User: How does this antibody Fv sit on its target, the tRNA_anti-like protein from Methylophilus?

Target: MMTLQHYRCGLAVGLLTLGLAGCDQAPETENARDNTRLEEQAPLETTASEIAKEYADNAVAADNKFKDRTFNVSGTIVDVNKNAINEPFVSLQGGVDATKEPQFAFIVSDREKAFKLKPGQHIKLQCKGLGDLAEAPMAGECKVLE

Starting design: VH: QVQLQESGPGLVKPSETLSLTCTVSGFSVSFYYLHWVRQAPGKGLEWLGVIDSEGNTLYNTPFTSRLTISVDTSKNQFSLKLSSVTAADTAVYYCARTYIFVIDHWGQGTLVTVSS VL: EIVLTQSPDFQSVTPKEKVTITCRASQSVKFFLHWYQQKPDQSPKLLIKHISALESGIPSRFSGSGSGTDFTLTINSLEAEDAATYYCQQSESNPFTFGQGTKLEIK

The two are predicted to dock like this:
Amino acid sequence: MMTLQHYRCGLAVGLLTLGLAGCDQAPETENARDNTRLEEQAPLETTASEIAKEYADNAVAADNKFKDRTFNVSGTIVDVNKNAINEPFVSLQGGVDATKEPQFAFIVSDREKAFKLKPGQHIKLQCKGLGDLAEAPMAGECKVLE
Amino acid sequence: QVQLQESGPGLVKPSETLSLTCTVSGFSVSFYYLHWVRQAPGKGLEWLGVIDSEGNTLYNTPFTSRLTISVDTSKNQFSLKLSSVTAADTAVYYCARTYIFVIDHWGQGTLVTVSS
Amino acid sequence: EIVLTQSPDFQSVTPKEKVTITCRASQSVKFFLHWYQQKPDQSPKLLIKHISALESGIPSRFSGSGSGTDFTLTINSLEAEDAATYYCQQSESNPFTFGQGTKLEIK
Repeated sequence: MMTLQHYRCGLAVGLLTLGLAGCDQAPETENARDNTRLEEQAPLETTASEIAKEYADNAVAADNKFKDRTFNVSGTIVDVNKNAINEPFVSLQGGVDATKEPQFAFIVSDREKAFKLKPGQHIKLQCKGLGDLAEAPMAGECKVLE
Repeated sequence: QVQLQESGPGLVKPSETLSLTCTVSGFSVSFYYLHWVRQAPGKGLEWLGVIDSEGNTLYNTPFTSRLTISVDTSKNQFSLKLSSVTAADTAVYYCARTYIFVIDHWGQGTLVTVSS
Repeated sequence: EIVLTQSPDFQSVTPKEKVTITCRASQSVKFFLHWYQQKPDQSPKLLIKHISALESGIPSRFSGSGSGTDFTLTINSLEAEDAATYYCQQSESNPFTFGQGTKLEIK
């Protein structure tokens, strides 16, 4: 009675350009047509301000939508930072206040691209949701899409 | 399932090199920062260092002259070598990964005893 | 390097009681303070990340609070399975450092 889906070829990362980029879900459940090739879904599209508003409105509902799922997010860069082990991340404009800007950490292979980003640029990222930290949405495994 | 597994000799003689490998499954070493942490018997946790998939490392200061961490992305593994060991290096050694500024998964640990 | 000092070092507790463990940092770690549980002969397990965010699969009786240099792990209504050693850890500054640990035993 439950339903599930999946599919991949080649290097999974390369294929992420289109399918469920995090085609890291295990197979299987089924509706009758879950194995059709026509079920490739584009990742959910959102903006930094939309995801921030959803987390401020109802974090449980927002987690159901974003946490552990691959999505595309766009927004204007507020800051480009790195942590103590040089792990790069950005904050995008759109938090419900300036202390709650959404935070996005990059995959290691995109580190050089991440460090070339500047505040004020508009970007699009594909990320995996991590929930929120005190109403600031968090995502990781991000890569730059343009 | 994310898993990390340490392997290597459990007994090492003083002055020799301790060598361990971490084999991972459920994720690619290419996408994460990878750590070694150790714990002497009955003691607390001690961070040794970190490596990324391009081979860039940071080591805890007391270990900079003896520690080498390396990564092999084709085997989905990373490793630790600690040279010139003494009894003070007897510990359980853990490999681990960082995800979004926090170590979220640890290997099960392997005891390495330094003894004649 | 940032020193994390936990209190108490050891506590013997009765099931159903509330337990509080503190962690003090020698300088601000902002929100980069995390809590791990280590049961005997096991590896550490992440409980709480970034001061107060509960890791997936961790019971809601665990909570974290604090800011800057002073942090608290709380276990509401302790269960027997919570007997373990608890460590705070900071990731604000290289090197990463851990508190010395707090061992909880069940009476």

Expert: The heavy chain (HC) makes most of the contact, with help from the light chain (LC); numbering is sequential along each chain. Target Ile85 lies among HC Tyr33, Val50, Leu58 and Thr98 and LC Phe96. In the third HC loop, Tyr99, Ile100 and Phe101 cover a surface that includes target Glu87, Phe89, Ala105, Leu130 and Glu141. HC Asp52 and Glu54 form salt bridges with target Arg111, while LC Phe31 and His50 rest against target Leu133.

All structures and outcomes here are computed predictions, untested by experiment. Each design is compared with the parent sequence, meaning the best one so far.

User: What does valine in place of LC Ser93 do?

Expert: Predicted binding is about the same. Serine only grazes target Ala84, and the more hydrophobic valine does no more, so the parent sequence keeps serine.

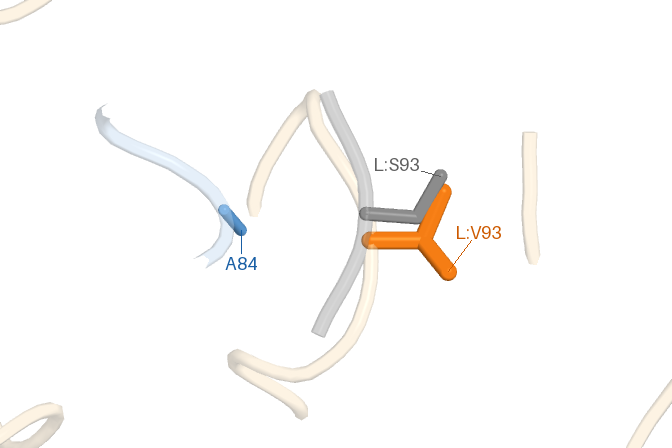
Valine (orange) in place of LC Ser93 (gray), beside target Ala84 (blue). Only one of the repeated predictions is pictured each time, with dashes for its possible hydrogen bonds; the text goes by what most predictions agree on, which may be fewer bonds.

User: And alanine in place of HC Tyr33?

Expert: This design comes out behind in the prediction and is dropped. The tyrosine lies against target Ile85, Glu87 and Val108, whereas the alanine design cannot be placed reliably. A methyl group probably leaves much of the ring's space empty.

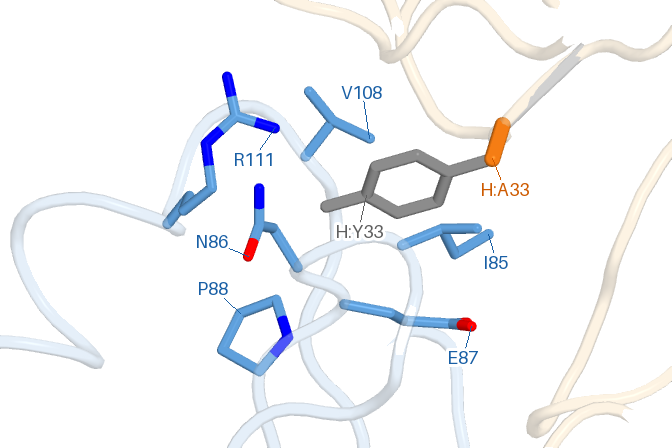
Alanine in place of HC Tyr33, overlaid on the parent's pose near target Ile85, Glu87 and Val108.

User: What about phenylalanine in place of HC Tyr33, with valine in place of HC Ile100?

Expert: The modelled interface holds level, and neither substitution is kept. Phenylalanine retains the tyrosine's contacts and also meets target Arg111. Valine still touches target Leu130 and Gly140 but loses Ala105, and the hydrogen bond from HC Tyr32 to target Glu141 disappears. The hydroxyl of HC Tyr33 seems dispensable, at least in this pairing.

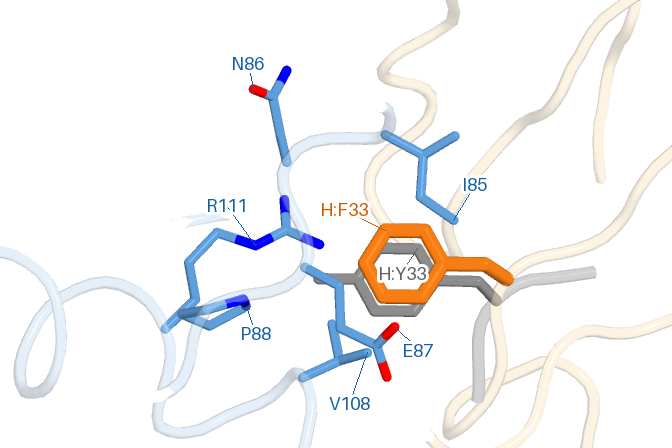
Phenylalanine in place of HC Tyr33, with target Ile85, Glu87, Val108 and Arg111.

User: How does lysine in place of HC Tyr33 fare?

Expert: Predicted binding is weaker, so tyrosine stays. Lysine could in principle pair with target Glu87, but no dependable binding arrangement emerges. A flexible, charged chain may be a poor substitute for a ring between target Ile85 and Val108.

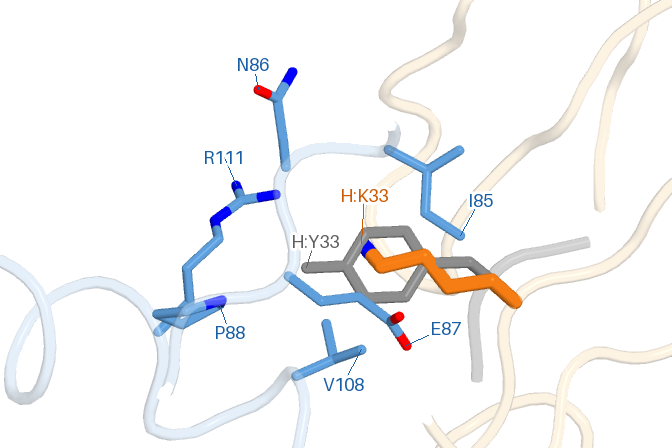
Lysine in place of HC Tyr33, near target Ile85, Glu87, Val108 and Arg111.

User: What happens with threonine in place of HC Ser53?

Expert: The modelled interface deteriorates, and serine is retained. It only brushes target Val108, yet with threonine the binder's position becomes uncertain. So faint a contact does not explain the result.

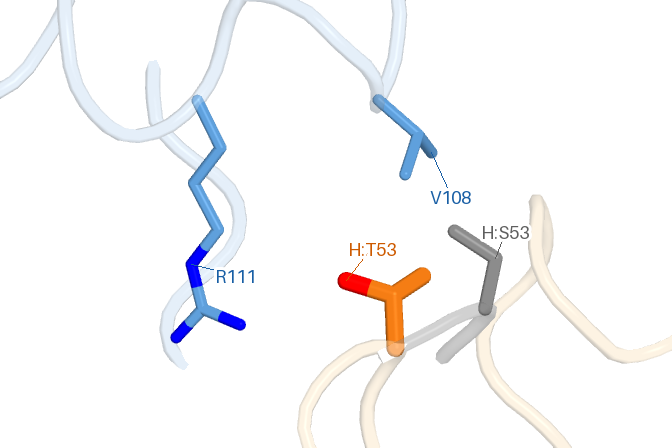
Threonine in place of HC Ser53, with target Val108 and Arg111.

User: And leucine in place of HC Tyr33?

Expert: The modelled interaction gets weaker, leaving the parent sequence as it is. Where tyrosine spans target Ile85, Glu87 and Val108, leucine yields no trustworthy placement. Hydrophobicity alone appears insufficient here, and a flat ring's shape may matter.

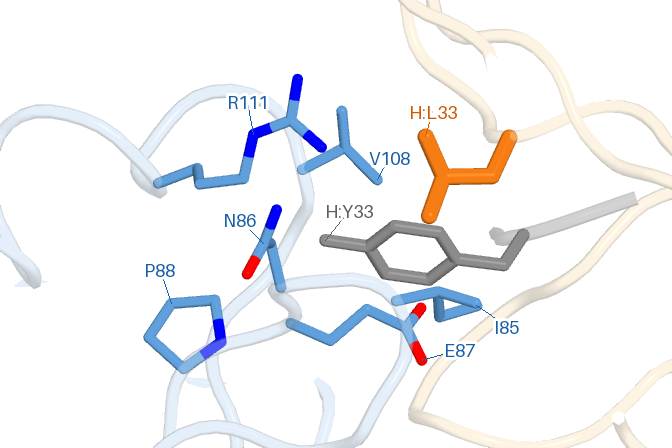
Leucine in place of HC Tyr33, among target Ile85, Glu87 and Val108.

User: What does glutamine in place of HC Ser30 do?

Expert: It comes out even in the prediction and is not adopted. Serine skims target Val108 and Ser109, and the longer glutamine finds no lasting partner, which suggests that this edge position contributes little.

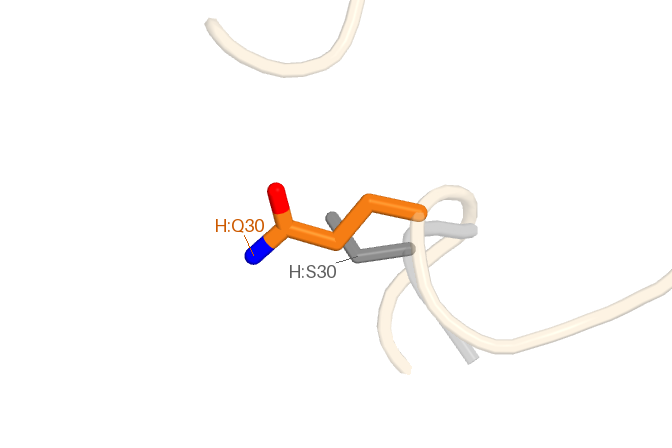
Glutamine in place of HC Ser30, with the old binder overlaid on the new pose and no target residue near enough to draw.

User: How about phenylalanine in place of HC Tyr33, with aspartate in place of HC Phe101?

Expert: The pair comes out behind in the prediction and is discarded, with no reliable picture of the complex. In the parent sequence, HC Phe101 contacts target Asn83, Glu87, Phe89 and Ala105, and its backbone hydrogen-bonds to Glu87. Aspartate removes the ring and would bring a negative charge near that glutamate. Since phenylalanine at HC position 33 is tolerated in another pairing, aspartate is the likelier cause, though it is not assessed alone.

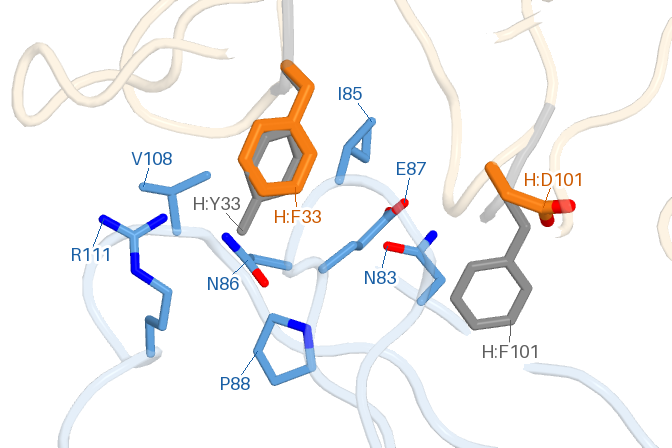
Phenylalanine in place of HC Tyr33 and aspartate in place of HC Phe101, overlaid on the parent's pose near target Asn83, Ile85, Glu87 and Val108.

User: What about leucine in place of LC Asn94?

Expert: Predicted binding is essentially unchanged, so asparagine remains. Leucine settles against target Ala84, which asparagine hardly reaches. However, HC Tyr32 loses its hydrogen bond to target Glu141 and HC Tyr99 loses contact with target Leu130, perhaps offsetting the gain.

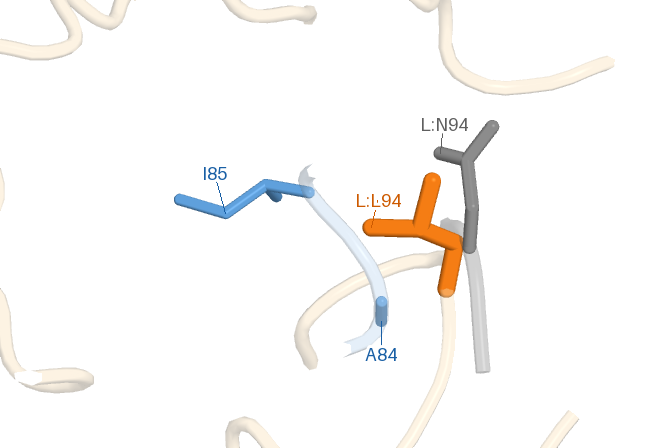
Leucine in place of LC Asn94, beside target Ala84 and Ile85.

User: And serine in place of HC Phe31, with lysine in place of LC Glu92?

Expert: The modelled interface improves, and this design becomes the parent sequence. HC Phe31 only grazes target Ile107, Val108 and Ser109, and serine keeps a faint touch on Val108. At LC position 92, a marginal contact with target Ala84 becomes a hydrogen bond between backbones, and LC Ser91 gains the same kind of bond to Ala84. LC Phe32 now meets target Asn83 and LC His50 meets target Met138, although HC Tyr32 loses its bond to target Glu141.

The light chain seems to seat more closely. The new bonds use the backbone, so they do not show a need for lysine's charge, and neither substitution can be credited alone.

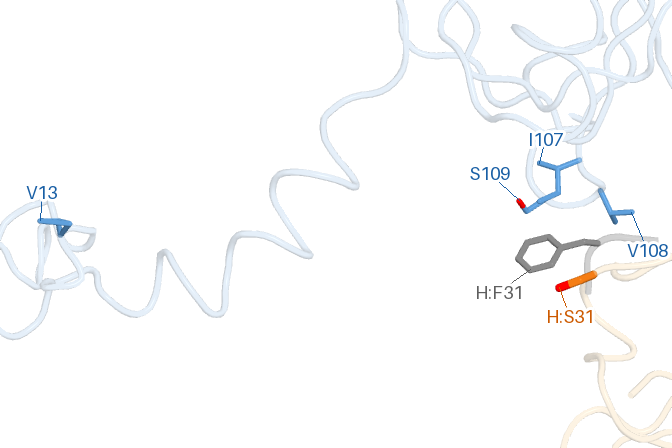
Serine in place of HC Phe31, near target Ile107, Val108 and Ser109.

User: What follows from isoleucine in place of HC Leu58, with asparagine in place of HC Tyr99?

Expert: Predicted binding is weaker than for the new parent sequence, so neither is carried forward. The leucine rests against target Ile85, while the tyrosine lies along target Glu141 and hydrogen-bonds to it. With both replaced, the binder has no well-defined position. Altered branching beside Ile85, a shorter reach toward Glu141, or both could be responsible.

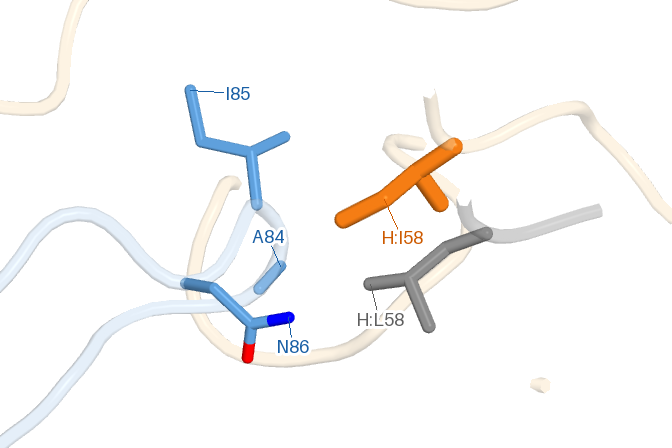
Isoleucine in place of HC Leu58, with target Ala84, Ile85 and Asn86.

User: How does tryptophan in place of HC Tyr33 do?

Expert: It comes out behind in the prediction, and tyrosine stays. Tryptophan keeps the contacts with target Ile85, Glu87 and Val108, adds Pro88 and hydrogen-bonds to the backbone of Ile85. Yet LC Ser91 and Lys92 lose their backbone bonds to target Ala84. The larger ring may shift the binder enough to cost more elsewhere than it gains locally.

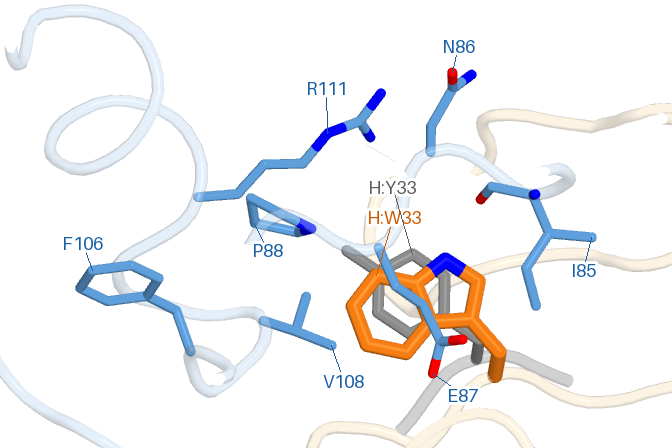
Tryptophan in place of HC Tyr33, with target Ile85, Glu87, Pro88 and Val108.

User: What about asparagine in place of HC Thr98?

Expert: The modelled interaction gets much stronger, making this the parent sequence. Threonine simply lies against target Ile85 and Glu87, whereas asparagine hydrogen-bonds to Glu87. Its amide reaches farther than threonine's hydroxyl and plausibly gives the carboxylate a partner where the binder shields it from water.

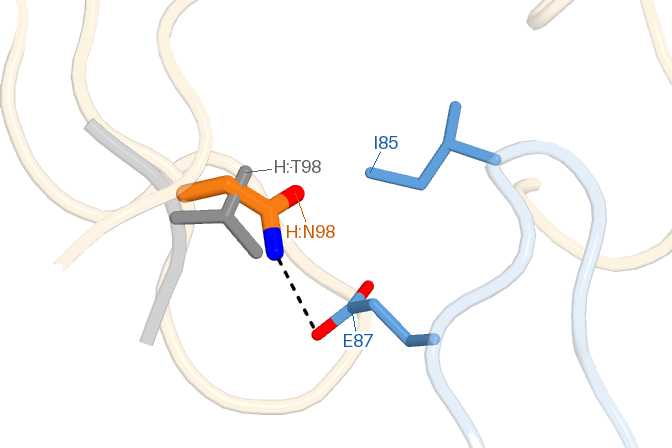
Asparagine in place of HC Thr98, beside target Ile85 and Glu87.

User: And proline in place of LC Phe96?

Expert: This design comes out ahead in the prediction, and proline is kept. Both residues touch target Ala84 and Ile85, so the new contacts lie elsewhere. LC Asn94 hydrogen-bonds to the backbone of target Ala84, the backbone of HC Ile100 bonds to target Glu87, and HC Tyr33 reaches target Arg111. A smaller, more rigid residue may let the surrounding loops fit more closely.

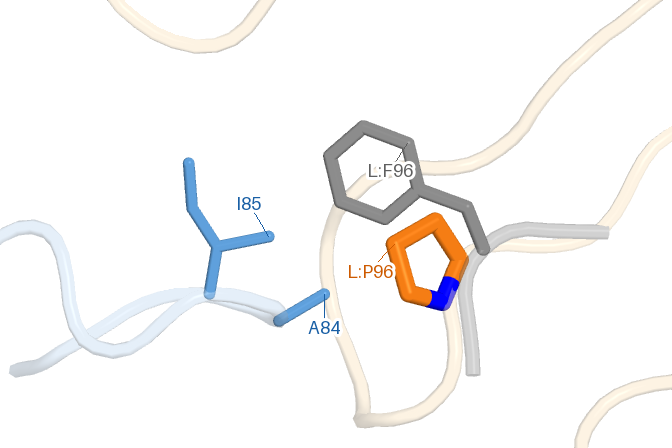
Proline in place of LC Phe96, next to target Ala84 and Ile85.

User: Which design is best overall?

Expert: The one combining HC Ser31 and Asn98 with LC Lys92 and Pro96. Its predicted binding is far stronger than the starting design's, and its interface is modelled with confidence.

Final design: VH: QVQLQESGPGLVKPSETLSLTCTVSGFSVSSYYLHWVRQAPGKGLEWLGVIDSEGNTLYNTPFTSRLTISVDTSKNQFSLKLSSVTAADTAVYYCARNYIFVIDHWGQGTLVTVSS VL: EIVLTQSPDFQSVTPKEKVTITCRASQSVKFFLHWYQQKPDQSPKLLIKHISALESGIPSRFSGSGSGTDFTLTINSLEAEDAATYYCQQSKSNPPTFGQGTKLEIK

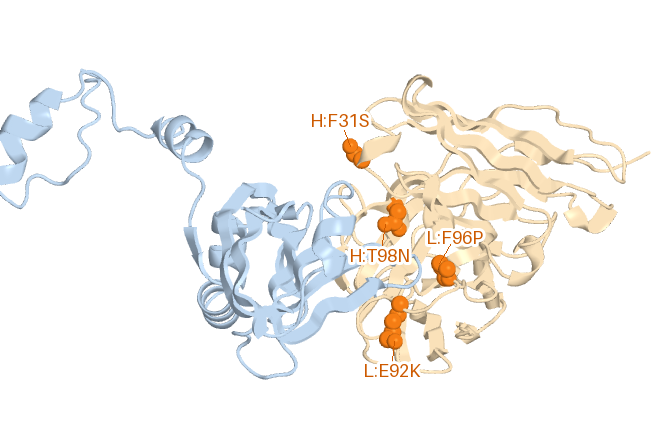
The whole final complex, with the target pale blue, the binder pale orange and the side chains that differ from the start as orange spheres.

User: What does this target want from a binder?

Expert: The predictions favor a close fit around target Ala84, Ile85 and Glu87. Ile85 takes a largely hydrophobic enclosure that includes HC Tyr33, Val50 and Leu58 and the compact LC Pro96. Glu87 takes hydrogen bonds from HC Asn98 and the backbone of HC Ile100 and Phe101, while the backbone of Ala84 pairs with the third LC loop. Around this core, the favored design keeps an aromatic HC Phe101 against target Phe89, HC Tyr99 at target Glu141, and acidic HC Asp52 and Glu54 facing target Arg111.

At HC position 33, the predictions favor a single aromatic ring, tyrosine or probably phenylalanine, over alanine, leucine, lysine or tryptophan. They disfavor threonine at HC position 53 and, on evidence from paired substitutions only, aspartate at HC position 101 and isoleucine at HC position 58 combined with asparagine at HC position 99. They give little reason to enlarge HC Ser30, LC Ser93 or LC Asn94, and they argue against added bulk that costs the light chain its backbone bonds to target Ala84.